Student: How does an antibody grip a surface where lysines and arginines lie among acidic, aliphatic and aromatic side chains? That is the problem posed by this site on a THUMP domain-containing protein from Pyrodictiaceae.

The target sequence: MQRLCKQLFNLIVVFEPRWGARSRVERFLSSLTRYSIFGSSQHVLFLRLYEDPFKFVEKNCEKFVNEPFLLRIIPVDIVCQPKTSMFAREACRILSEKVLEGDKIAIRVEGSIVDVDVKKKLHKLDVVNAIVASCEKKYSVDLTNPTIIVLVKSVSVYGGSQKYVAISVVRPNQIYSRNSSRLTCLSP

The starting Fv: VH: EVQLVQSGAEVKKPGESLRISCKGSGYTFTDDDIEWVRQMPGKGLEWMGDIIPFVSFITYSPSFQGHVTISADKSISTAYLQWSSLKASDTAMYYCARRGYDIPGVADYWGQGTLVTVSS VL: DIVMTQTPLSLPVTPGEPASISCKSSQSSLYSNYRIRRLTWYLQKPGQSPQLLIYWGSNRFSGVPDRFSGSGSGTDFTLKISRVEAEDVGVYYCQNTLNIVRTFGQGTKLEIK

A model of the two together, with the target as the first chain:
């Protein structure tokens, strides 16, 4: 893999780990937008939406609660191989394109990342530090009430045979989660 | 230097099959993507779809889904566009373009085009 | 799908005068305060393949004269030629390069009066 970050998929959809939930969630999403399926795992779909995935979530946030098997929708900016120097650089580039004066950032890491070069599992703080080191500009930080979030999510596609790092630079109104302890577009 | 060389012009009858090709050189083929674009006689450009050769993943424009097949052979750095049954309305110029690494997400190099004429 | 609407479709111009081409995206501009401009302009000269002119809204591709400039944000984008020359004849296309489906505008045919 020589070019390690591509727009492979632009939306992650998490649904209830129940028989029939995938079909139900697919029907629900097809009523709202057009997409192709890049891949899946046990209870996750990796989609290529034909429209802007960030605006899709903003526009449809109130409707997502109507599908109880739908747990989370995460728009994705870019998908990288798990090479820390690469995905950290891309995260900073995308953040620099989206950040506005007055923004307060947080960096959040979900899942376990095994770096392709080091060949070991990274601590979440190592990932955060790599991203901070890759950003030349210093940003205001607020871990509790950020206005913009750099979300770094480890994902497995095709039953774990292919591992990626999904990078999402999101505002609070651009991500959906039914779990109220997580950032969600429904929260004020 | 990056080049995309397409196969030659084709004259076909309705109902015949056809596969046209786009060979990339001067870069690592699997590093970049290939887009296909139709231009009907006297008309504008229409995005047909693309292929990500590294993972062999294909996206079609909704207008072309089910009407054409996009594919690639990585071993010879070649992308393909094919029809199982041509129609007169498929008469057009077809371009391939590289969606490059140097300018991410942008078609920076274009093939010379392949004219496909479908008439009885 | 995203529709890209160009105006005008035909643009006759006297040599030496400015020209302006508009491209509008059908996408909603909710939360449009991002600085992301993934819109691309191409020129197709008579009998030739399309060629890249402006990328990411305002960046000139290598070899493109500085009389060409791109601007715009949100859903509204503009290509300007400060002083049209005979070699500028052709059809200008905008393209959405943000989304997975990369829709072209209808094209603007620039001709010399």
């Amino acid at each position: 893999m020589q070019r390690l970050c591509k727009q492979l998929f632009n939306l992650i959809v998490v649904f209830e780990p129940r028989w029939g939930a995938r079909s139900r969630v697919e029907r629900f999403l097809s009523s709202l937008t057009r997409y192709s399926i890049f891949g899946s795992s046990q209870h996750v779909l990796f989609l290529r939406l034909y429209e802007d995935p960030f605006k899709f979530v903003e526009k449809n946030c109130e409707k997502f609660v109507n599908e109880p098997f739908l747990l989370r929708i995460i728009p994705v900016d870019i998908v990288c191989q798990p090479k820390t120097s690469m995905f950290a650089r891309e995260a900073c580039r995308i953040l620099s394109e989206k950040v506005l004066e007055g923004d307060k950032i947080a960096i959040r890491v979900e899942g376990s990342i095994v770096d392709v070069d080091v060949k070991k599992k990274l601590h979440k703080l190592d990932v955060v530090n790599a991203i901070v080191a890759s950003c030349e500009k210093k940003y205001s930080v607020d871990l509790t009430n950020p206005t913009i979030i750099v979300l770094v999510k480890s994902v497995s596609v095709y039953g774990g045979s292919q591992k990626y790092v999904a990078i999402s630079v999101v505002r609070p109104n651009q991500i959906y989660s039914r779990n109220s302890s997580r950032l969600t577009c429904l929260s004020p | 230097e990056v080049q995309l060389v397409q196969s030659g012009a084709e004259v076909k009858k309705p109902g015949e099959s056809l596969r046209i090709s786009c060979k990339g050189s001067g870069y690592t083929f699997t590093d970049d993507d290939i887009e296909w674009v139709r231009q009907m006689p006297g008309k504008g450009l229409e995005w047909m779809g693309d292929i990500i050769p590294f993972v062999s993943f294909i996206t079609y424009s909704p207008s072309f889904q089910g009407h054409v097949t996009i594919s690639a052979d990585k071993s010879i750095s070649t992308a393909y566009l094919q029809w199982s049954s041509l129609k007169a309305s498929d008469t057009a110029m077809y371009y391939c373009a590289r969606r490059g690494y140097d300018i991410p997400g942008v078609a920076d190099y274009w093939g010379q085009g392949t004219l496909v004429t479908v008439s009885s | 799908d995203i529709v890209m609407t160009q105006t005008p479709l035909s643009l006759p111009v006297t040599p030496g005068e400015p020209a302006s081409i508009s491209c509008k995206s059908s996408q909603s501009s909710l939360y449009s305060n991002y600085r992301i401009r993934r819109l691309t302009w191409y020129l197709q000269k008579p009998g030739q393949s399309p060629q890249l002119l402006i990328y990411w809204g305002s960046n000139r591709f290598s070899g493109v004269p500085d009389r060409f400039s791109g601007s715009g944000s949100g859903t509204d984008f503009t290509l300007k030629i400060s002083r049209v020359e005979a070699e500028d004849v052709g059809v200008y296309y905008c393209q959405n390069t943000l989304n997975i489906v990369r829709t072209f505008g209808q094209g603007t045919k620039l001709e010399i009066k």

Tutor: It has to match charges locally and cover nonpolar surface without stranding polar groups away from water. Every binding verdict here, like every structure, is computed rather than measured. Numbering runs sequentially along each chain, not by an antibody scheme.

Student: Does VL R102Y favour or disfavour binding?

Tutor: It is predicted to disfavour binding. VL Arg102, in CDR-L3, only grazes target Gln7, yet with tyrosine the antibody has no reliable placement. So light a contact doesn't explain the loss.

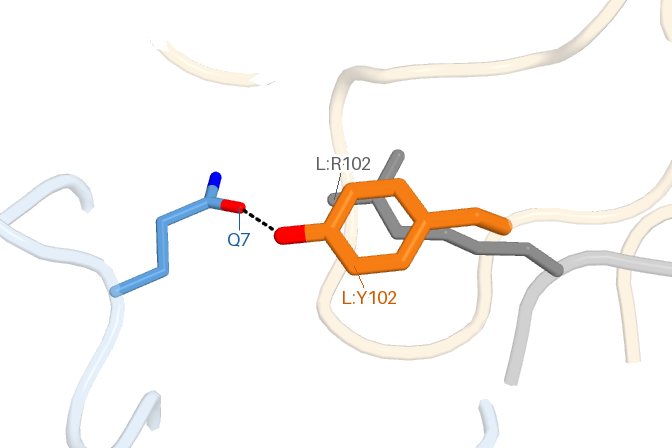
VL R102Y beside target Gln7, with the old side chain gray, the new one orange and the target's residues blue. Here and below, any dashes link polar atoms that lie close in one sampled model; the text follows the consensus of the predictions, so the two can differ.

Student: If VH I52Q + VL N99R + VL I100Q were built, would it beat the running best, still the starting design?

Tutor: Probably not; it is predicted to fall far short. VH Ile52 in CDR-H2 lies against target Lys6 and Leu8, while VL Asn99 and Ile100 in CDR-L3 meet target Glu51 and Arg48, respectively. The variant finds no convincing fit. Making two isoleucines polar may spoil their packing, but no single substitution can be blamed.

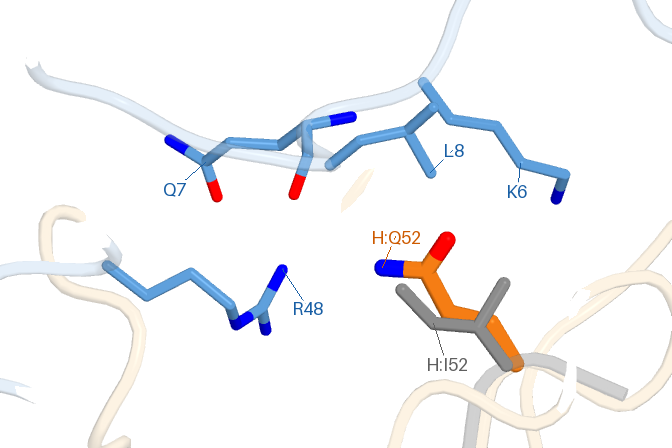
VH I52Q, laid onto the earlier design's pose, with target Lys6, Gln7, Leu8 and Arg48.

Student: Could VL Y31D boost affinity?

Tutor: No, it is expected to reduce binding greatly. VL Tyr31 in CDR-L1 brushes target Glu58 and Asn173, and with aspartate the docking becomes uncertain. Repulsion between the new carboxylate and Glu58 is a plausible cause.

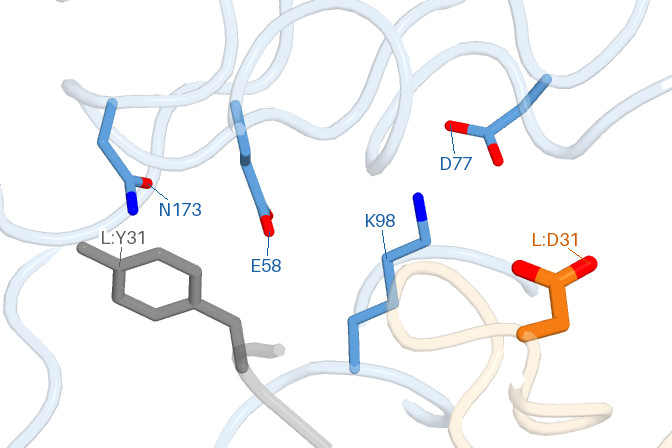
VL Y31D, laid onto the earlier design's pose, with target Glu58, Asp77, Lys98 and Asn173.

Student: Is VH D32Y+P53T+Y101D a gain, a loss or neutral?

Tutor: A predicted gain, and it becomes the running best. In CDR-H3, VH Tyr101 rests against target Arg3; Asp101 keeps that contact and adds a salt bridge to target Lys6. VH residue 32 loses a faint touch on Lys6, VH residue 53 has no lasting contact either way, and VL Gln27 leaves target Lys55. An acid facing this basic stretch is an appealing explanation, though the three substitutions aren't separated.

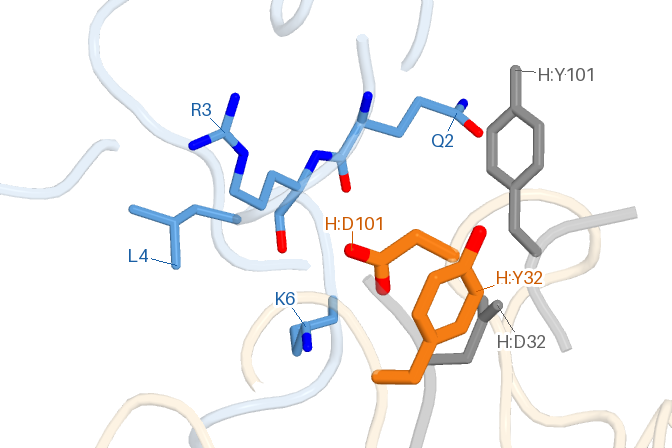
VH Y101D and D32Y with target Gln2, Arg3, Leu4 and Lys6.

Student: Could VH F57K + VH D101N + VL Y31I weaken the interaction?

Tutor: Yes, the prediction is much weaker binding, with no trustworthy pose. VH Phe57 in CDR-H2 covers target Ile37, Phe38 and Arg48, so lysine would bring positive charge to a greasy patch beside an arginine. VH Asn101 lacks the charge that pairs with target Lys6, and VL Tyr31 only skims target Phe54 beforehand. Any of the three could contribute.

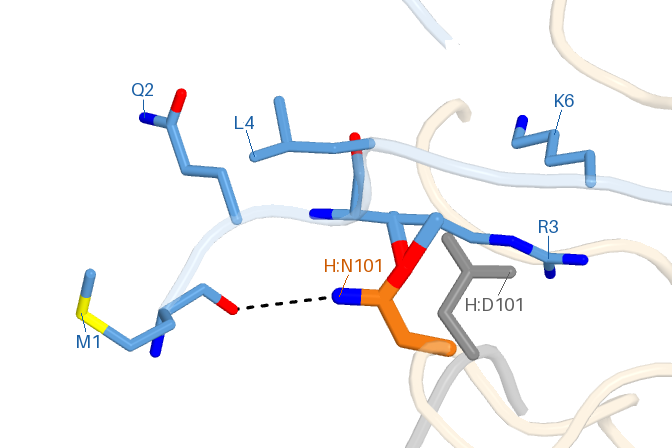
VH D101N with target Met1, Gln2, Arg3, Leu4 and Lys6.

Student: Does VH D33S+D101W favour binding or disfavour it?

Tutor: It strongly disfavours predicted binding. VH Asp33 in CDR-H1 and VH Asp101 both form salt bridges with target Lys6, and the variant has no dependable binding mode. Losing both acids probably matters, although tryptophan's bulk may also interfere.

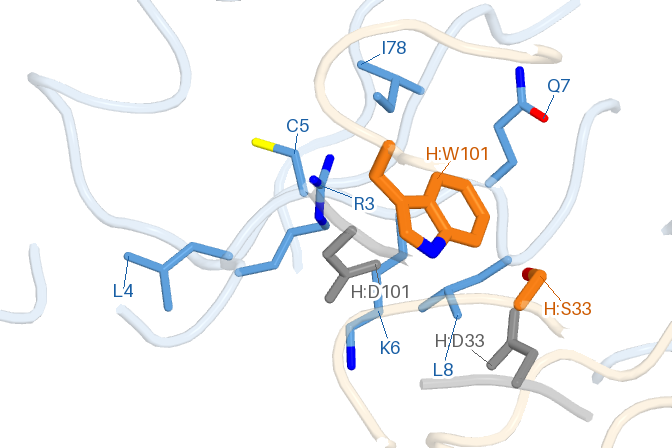
VH D101W and D33S with target Arg3 through Leu8, and Ile78.

Student: Would VL R38F, if built, beat the running best?

Tutor: Probably not; they are predicted to be about even, so arginine stays. VL Arg38 in CDR-L1 pairs with target Glu97 but also sits near target Arg93, while phenylalanine makes no persistent contact. Removing an attraction and a repulsion together may cancel out.

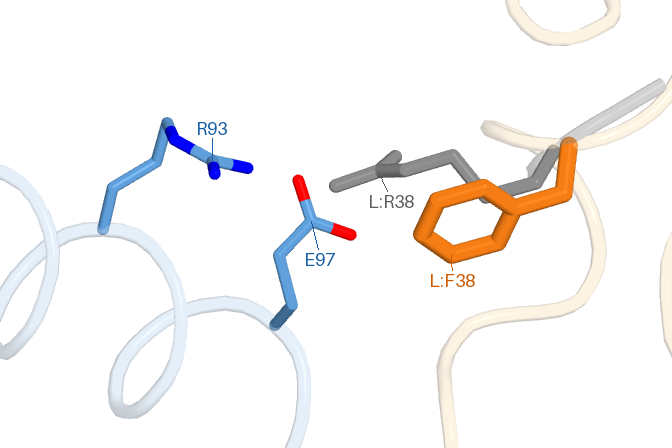
VL R38F with target Arg93 and Glu97.

Student: Could VL Y31R strengthen binding?

Tutor: Yes, it boosts predicted binding and is carried forward. Where tyrosine skims target Phe54, VL Arg31 lies against target Arg171, despite their like charges. Its loop engages more too: VL Tyr34 meets target Leu100 and hydrogen-bonds to Arg171, and VL Arg35 forms a backbone-to-backbone hydrogen bond with target Glu97. Arginines can stack their flat guanidinium groups, and the added contacts may outweigh the repulsion.

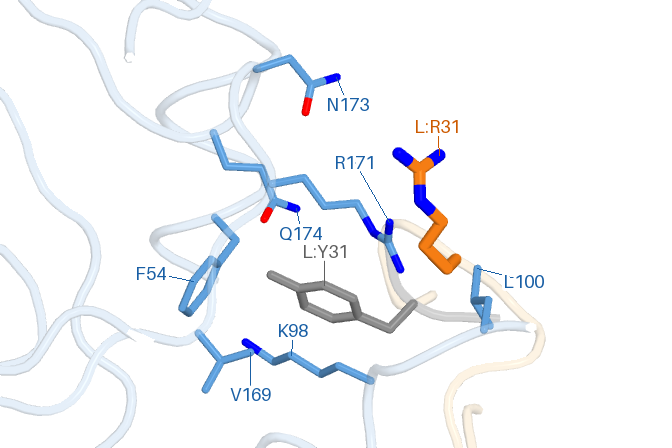
VL Y31R with target Phe54, Leu100, Arg171 and Asn173.

Student: How would you label VH F54S: gain, loss or neutral?

Tutor: A computed loss. VH Phe54 in CDR-H2 leans on target Met1, whereas serine just reaches target Lys6. The small polar side chain presumably cannot replace the ring's nonpolar contact.

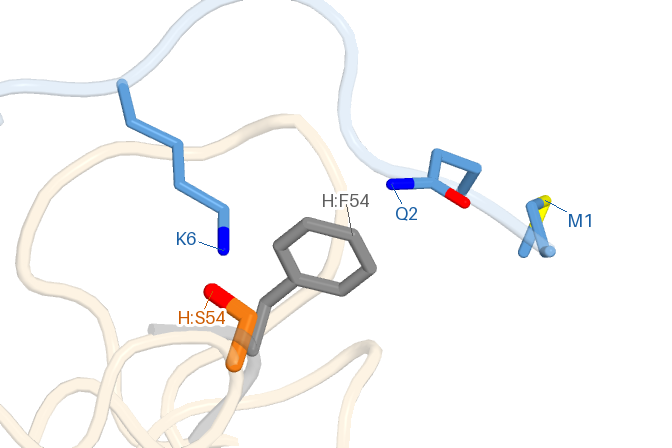
VH F54S with target Met1, Gln2 and Lys6.

Student: Could VL R31E weaken the interaction?

Tutor: Yes, it is expected to weaken it greatly. VL Glu31 gives up the contact with target Arg171 and sits near another acid, target Asp77. VL Leu30 also leaves target Lys55, and VL Leu98 and Arg102 lose hydrogen bonds to target Gln7. Together with the earlier aspartate, this suggests that negative charge suits the position poorly.

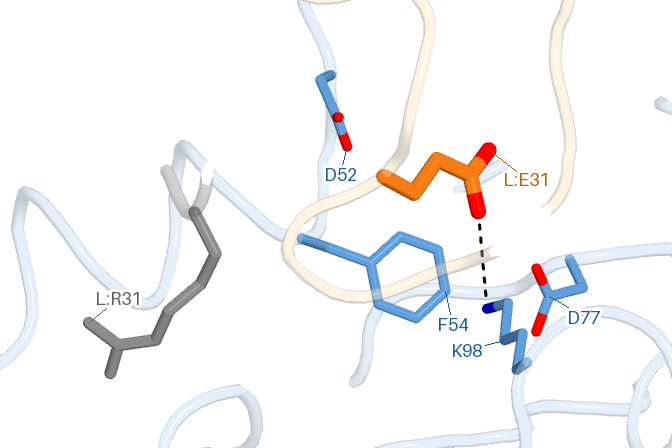
VL R31E, with the old binder laid onto the new pose, beside target Asp52, Phe54, Asp77 and Lys98.

Student: Is VL N99Q+I100D favourable or unfavourable for binding?

Tutor: Highly unfavourable, by prediction. VL Asn99 lightly touches target Gln7, Glu51 and Asp52, and VL Ile100 lies against target Arg48; the variant cannot be placed with confidence. Aspartate looks like a natural partner for arginine, but arginine also has a hydrocarbon stem, which isoleucine may suit better. The paired change leaves the cause open.

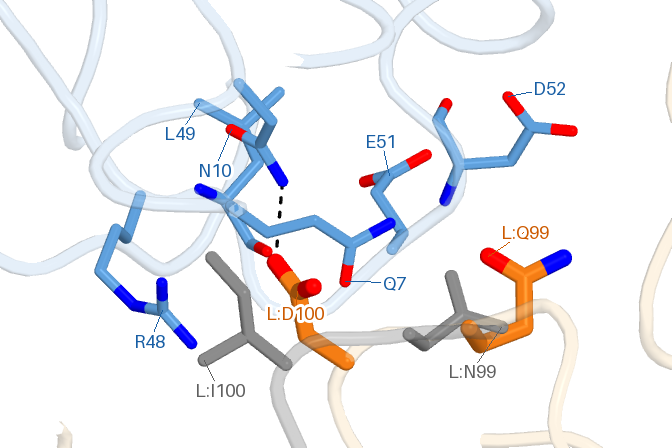
VL I100D and N99Q with target Gln7, Arg48, Glu51 and Asp52.

Student: Assuming VL I100Q were built alone, would it beat the running best?

Tutor: Probably not; its modelled binding falls far short. Replacing the isoleucine against target Arg48 is enough to leave the docking unresolved. Glutamine is uncharged, which points to lost nonpolar packing or shape. That could also account for both earlier combinations that changed VL Ile100, without clearing their other substitutions.

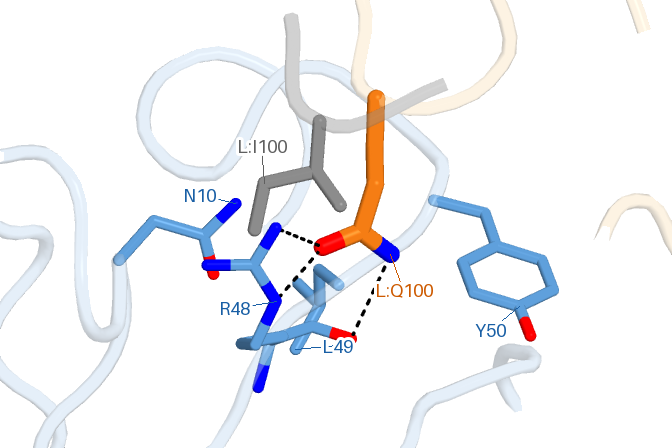
VL I100Q with target Asn10, Arg48, Leu49 and Tyr50.

Student: Could VH F57Y boost affinity?

Tutor: No, it reduces predicted binding. Tyrosine keeps the ring's contacts with target Ile37, Phe38 and Arg48, and adds hydrogen bonds to target Ser36 and the Ile37 backbone. VH Asp31 and Asp101 also gain contacts near the target's N-terminus. These gains don't explain the result, though stripping water from the hydroxyl might cost more than its bonds repay.

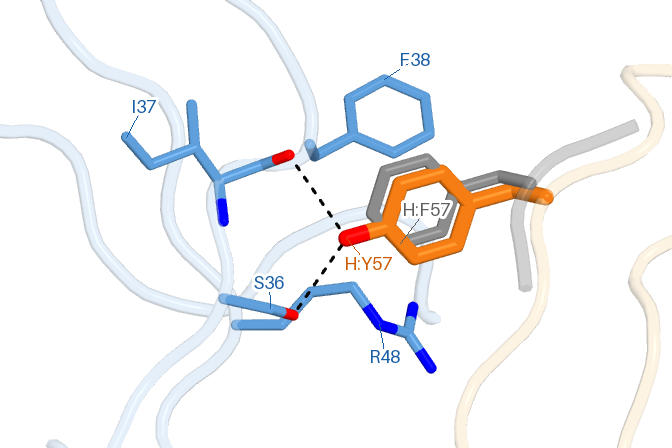
VH F57Y with target Ser36, Ile37, Phe38 and Arg48.

Student: Gain, loss or neutral for VL N33G+N99S?

Tutor: A predicted gain, giving a new running best. Both side chains shrink: VL Gly33 only grazes target Leu100, where asparagine packed, and VL Ser99 retains just a slight touch on target Gln7. Elsewhere, VL Ser29 hydrogen-bonds to target Asp52, and target Arg3 gains a backbone hydrogen bond from VH Asp31 and a salt bridge with VH Asp101. VL Leu30 loses target Lys55. Smaller residues may let the loops settle better, but neither substitution can take the credit alone.

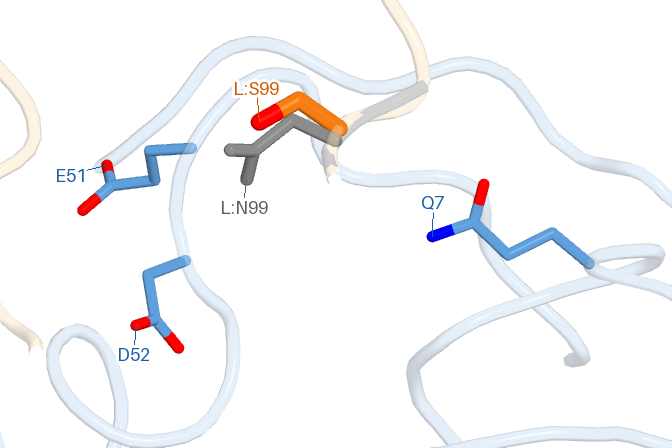
VL N99S with target Gln7, Glu51 and Asp52.

Student: Might VH P104F weaken the interaction?

Tutor: Yes, it is predicted to weaken it sharply. Neither residue at this CDR-H3 position holds a contact with the target, yet those two new bonds to target Arg3 disappear. Proline restricts the backbone, so it may help by shaping the loop that carries VH Asp101.

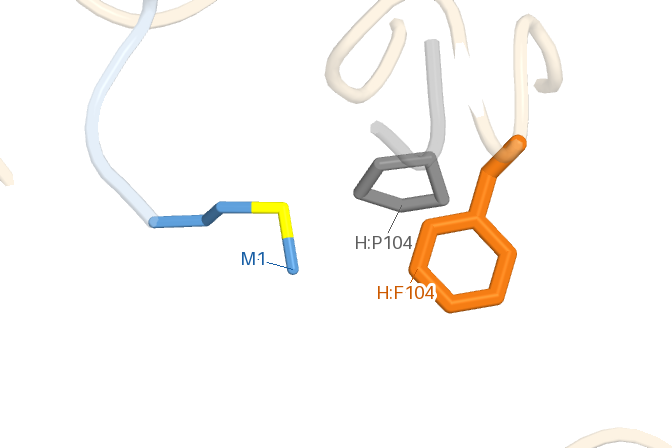
VH P104F with target Met1.

Student: Does VL I36R+R37D favour or disfavour binding?

Tutor: Neither; predicted binding is about level, and the pair isn't kept. In CDR-L1, VL Ile36 brushes target Glu97 and Lys98, arginine there brushes only Glu97, and VL residue 37 has no stable contact in either form. The pose shifts, bringing VH Phe54 to target Leu4, VH Ile103 to target Arg93 and VL Arg31 to target Gln7. Meanwhile VH Asp31, Thr59 and Pro62 lose contacts with target Arg3, Arg48 and Tyr50, respectively. The exchanges may roughly balance.

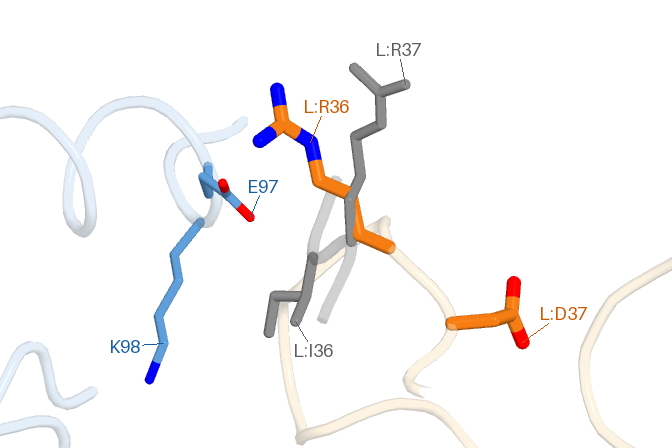
VL I36R and R37D with target Glu97 and Lys98.

Student: Which design is best overall?

Tutor: The one carrying VH D32Y+P53T+Y101D and VL Y31R+N33G+N99S. Its predicted binding is far better than the starting design's, and its interface is modelled with confidence.

Its sequence: VH: EVQLVQSGAEVKKPGESLRISCKGSGYTFTDYDIEWVRQMPGKGLEWMGDIITFVSFITYSPSFQGHVTISADKSISTAYLQWSSLKASDTAMYYCARRGDDIPGVADYWGQGTLVTVSS VL: DIVMTQTPLSLPVTPGEPASISCKSSQSSLRSGYRIRRLTWYLQKPGQSPQLLIYWGSNRFSGVPDRFSGSGSGTDFTLKISRVEAEDVGVYYCQNTLSIVRTFGQGTKLEIK

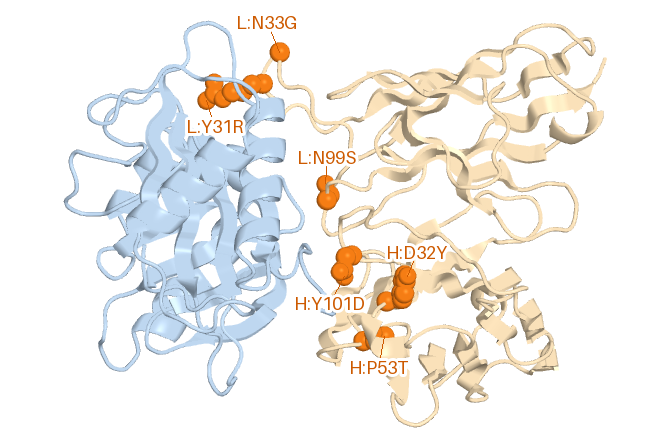
The whole final complex, with the target pale blue, the binder pale orange and side chains that differ from the start as orange spheres.

Student: So what does this target want from a binder?

Tutor: The predictions favour acids facing its basic N-terminal stretch. In the final model, VH Asp33 pairs with target Arg3 and Lys6, and VH Asp101 with Arg3. Around target Ile37, Phe38 and Arg48 they favour nonpolar side chains, namely VH Phe57 and VL Ile100. They also prefer keeping the ring of VH Phe54 near the N-terminus.

At VL position 31 they favour arginine, which ends up against target Arg171, salt-bridged to target Glu58 and hydrogen-bonded to target Asn173. VL Arg102, bonded to target Gln7, and VH Pro104 are worth retaining, while the small VL Gly33 and Ser99 are supported only as a pair.

They argue against acids at VL 31, polar residues at VL 100, even an added hydroxyl at VH 57, and removing the VH 33 and 101 acids together. Judge each side chain by its whole neighbourhood, because an extra hydrogen bond or a nearby opposite charge doesn't ensure better predicted binding.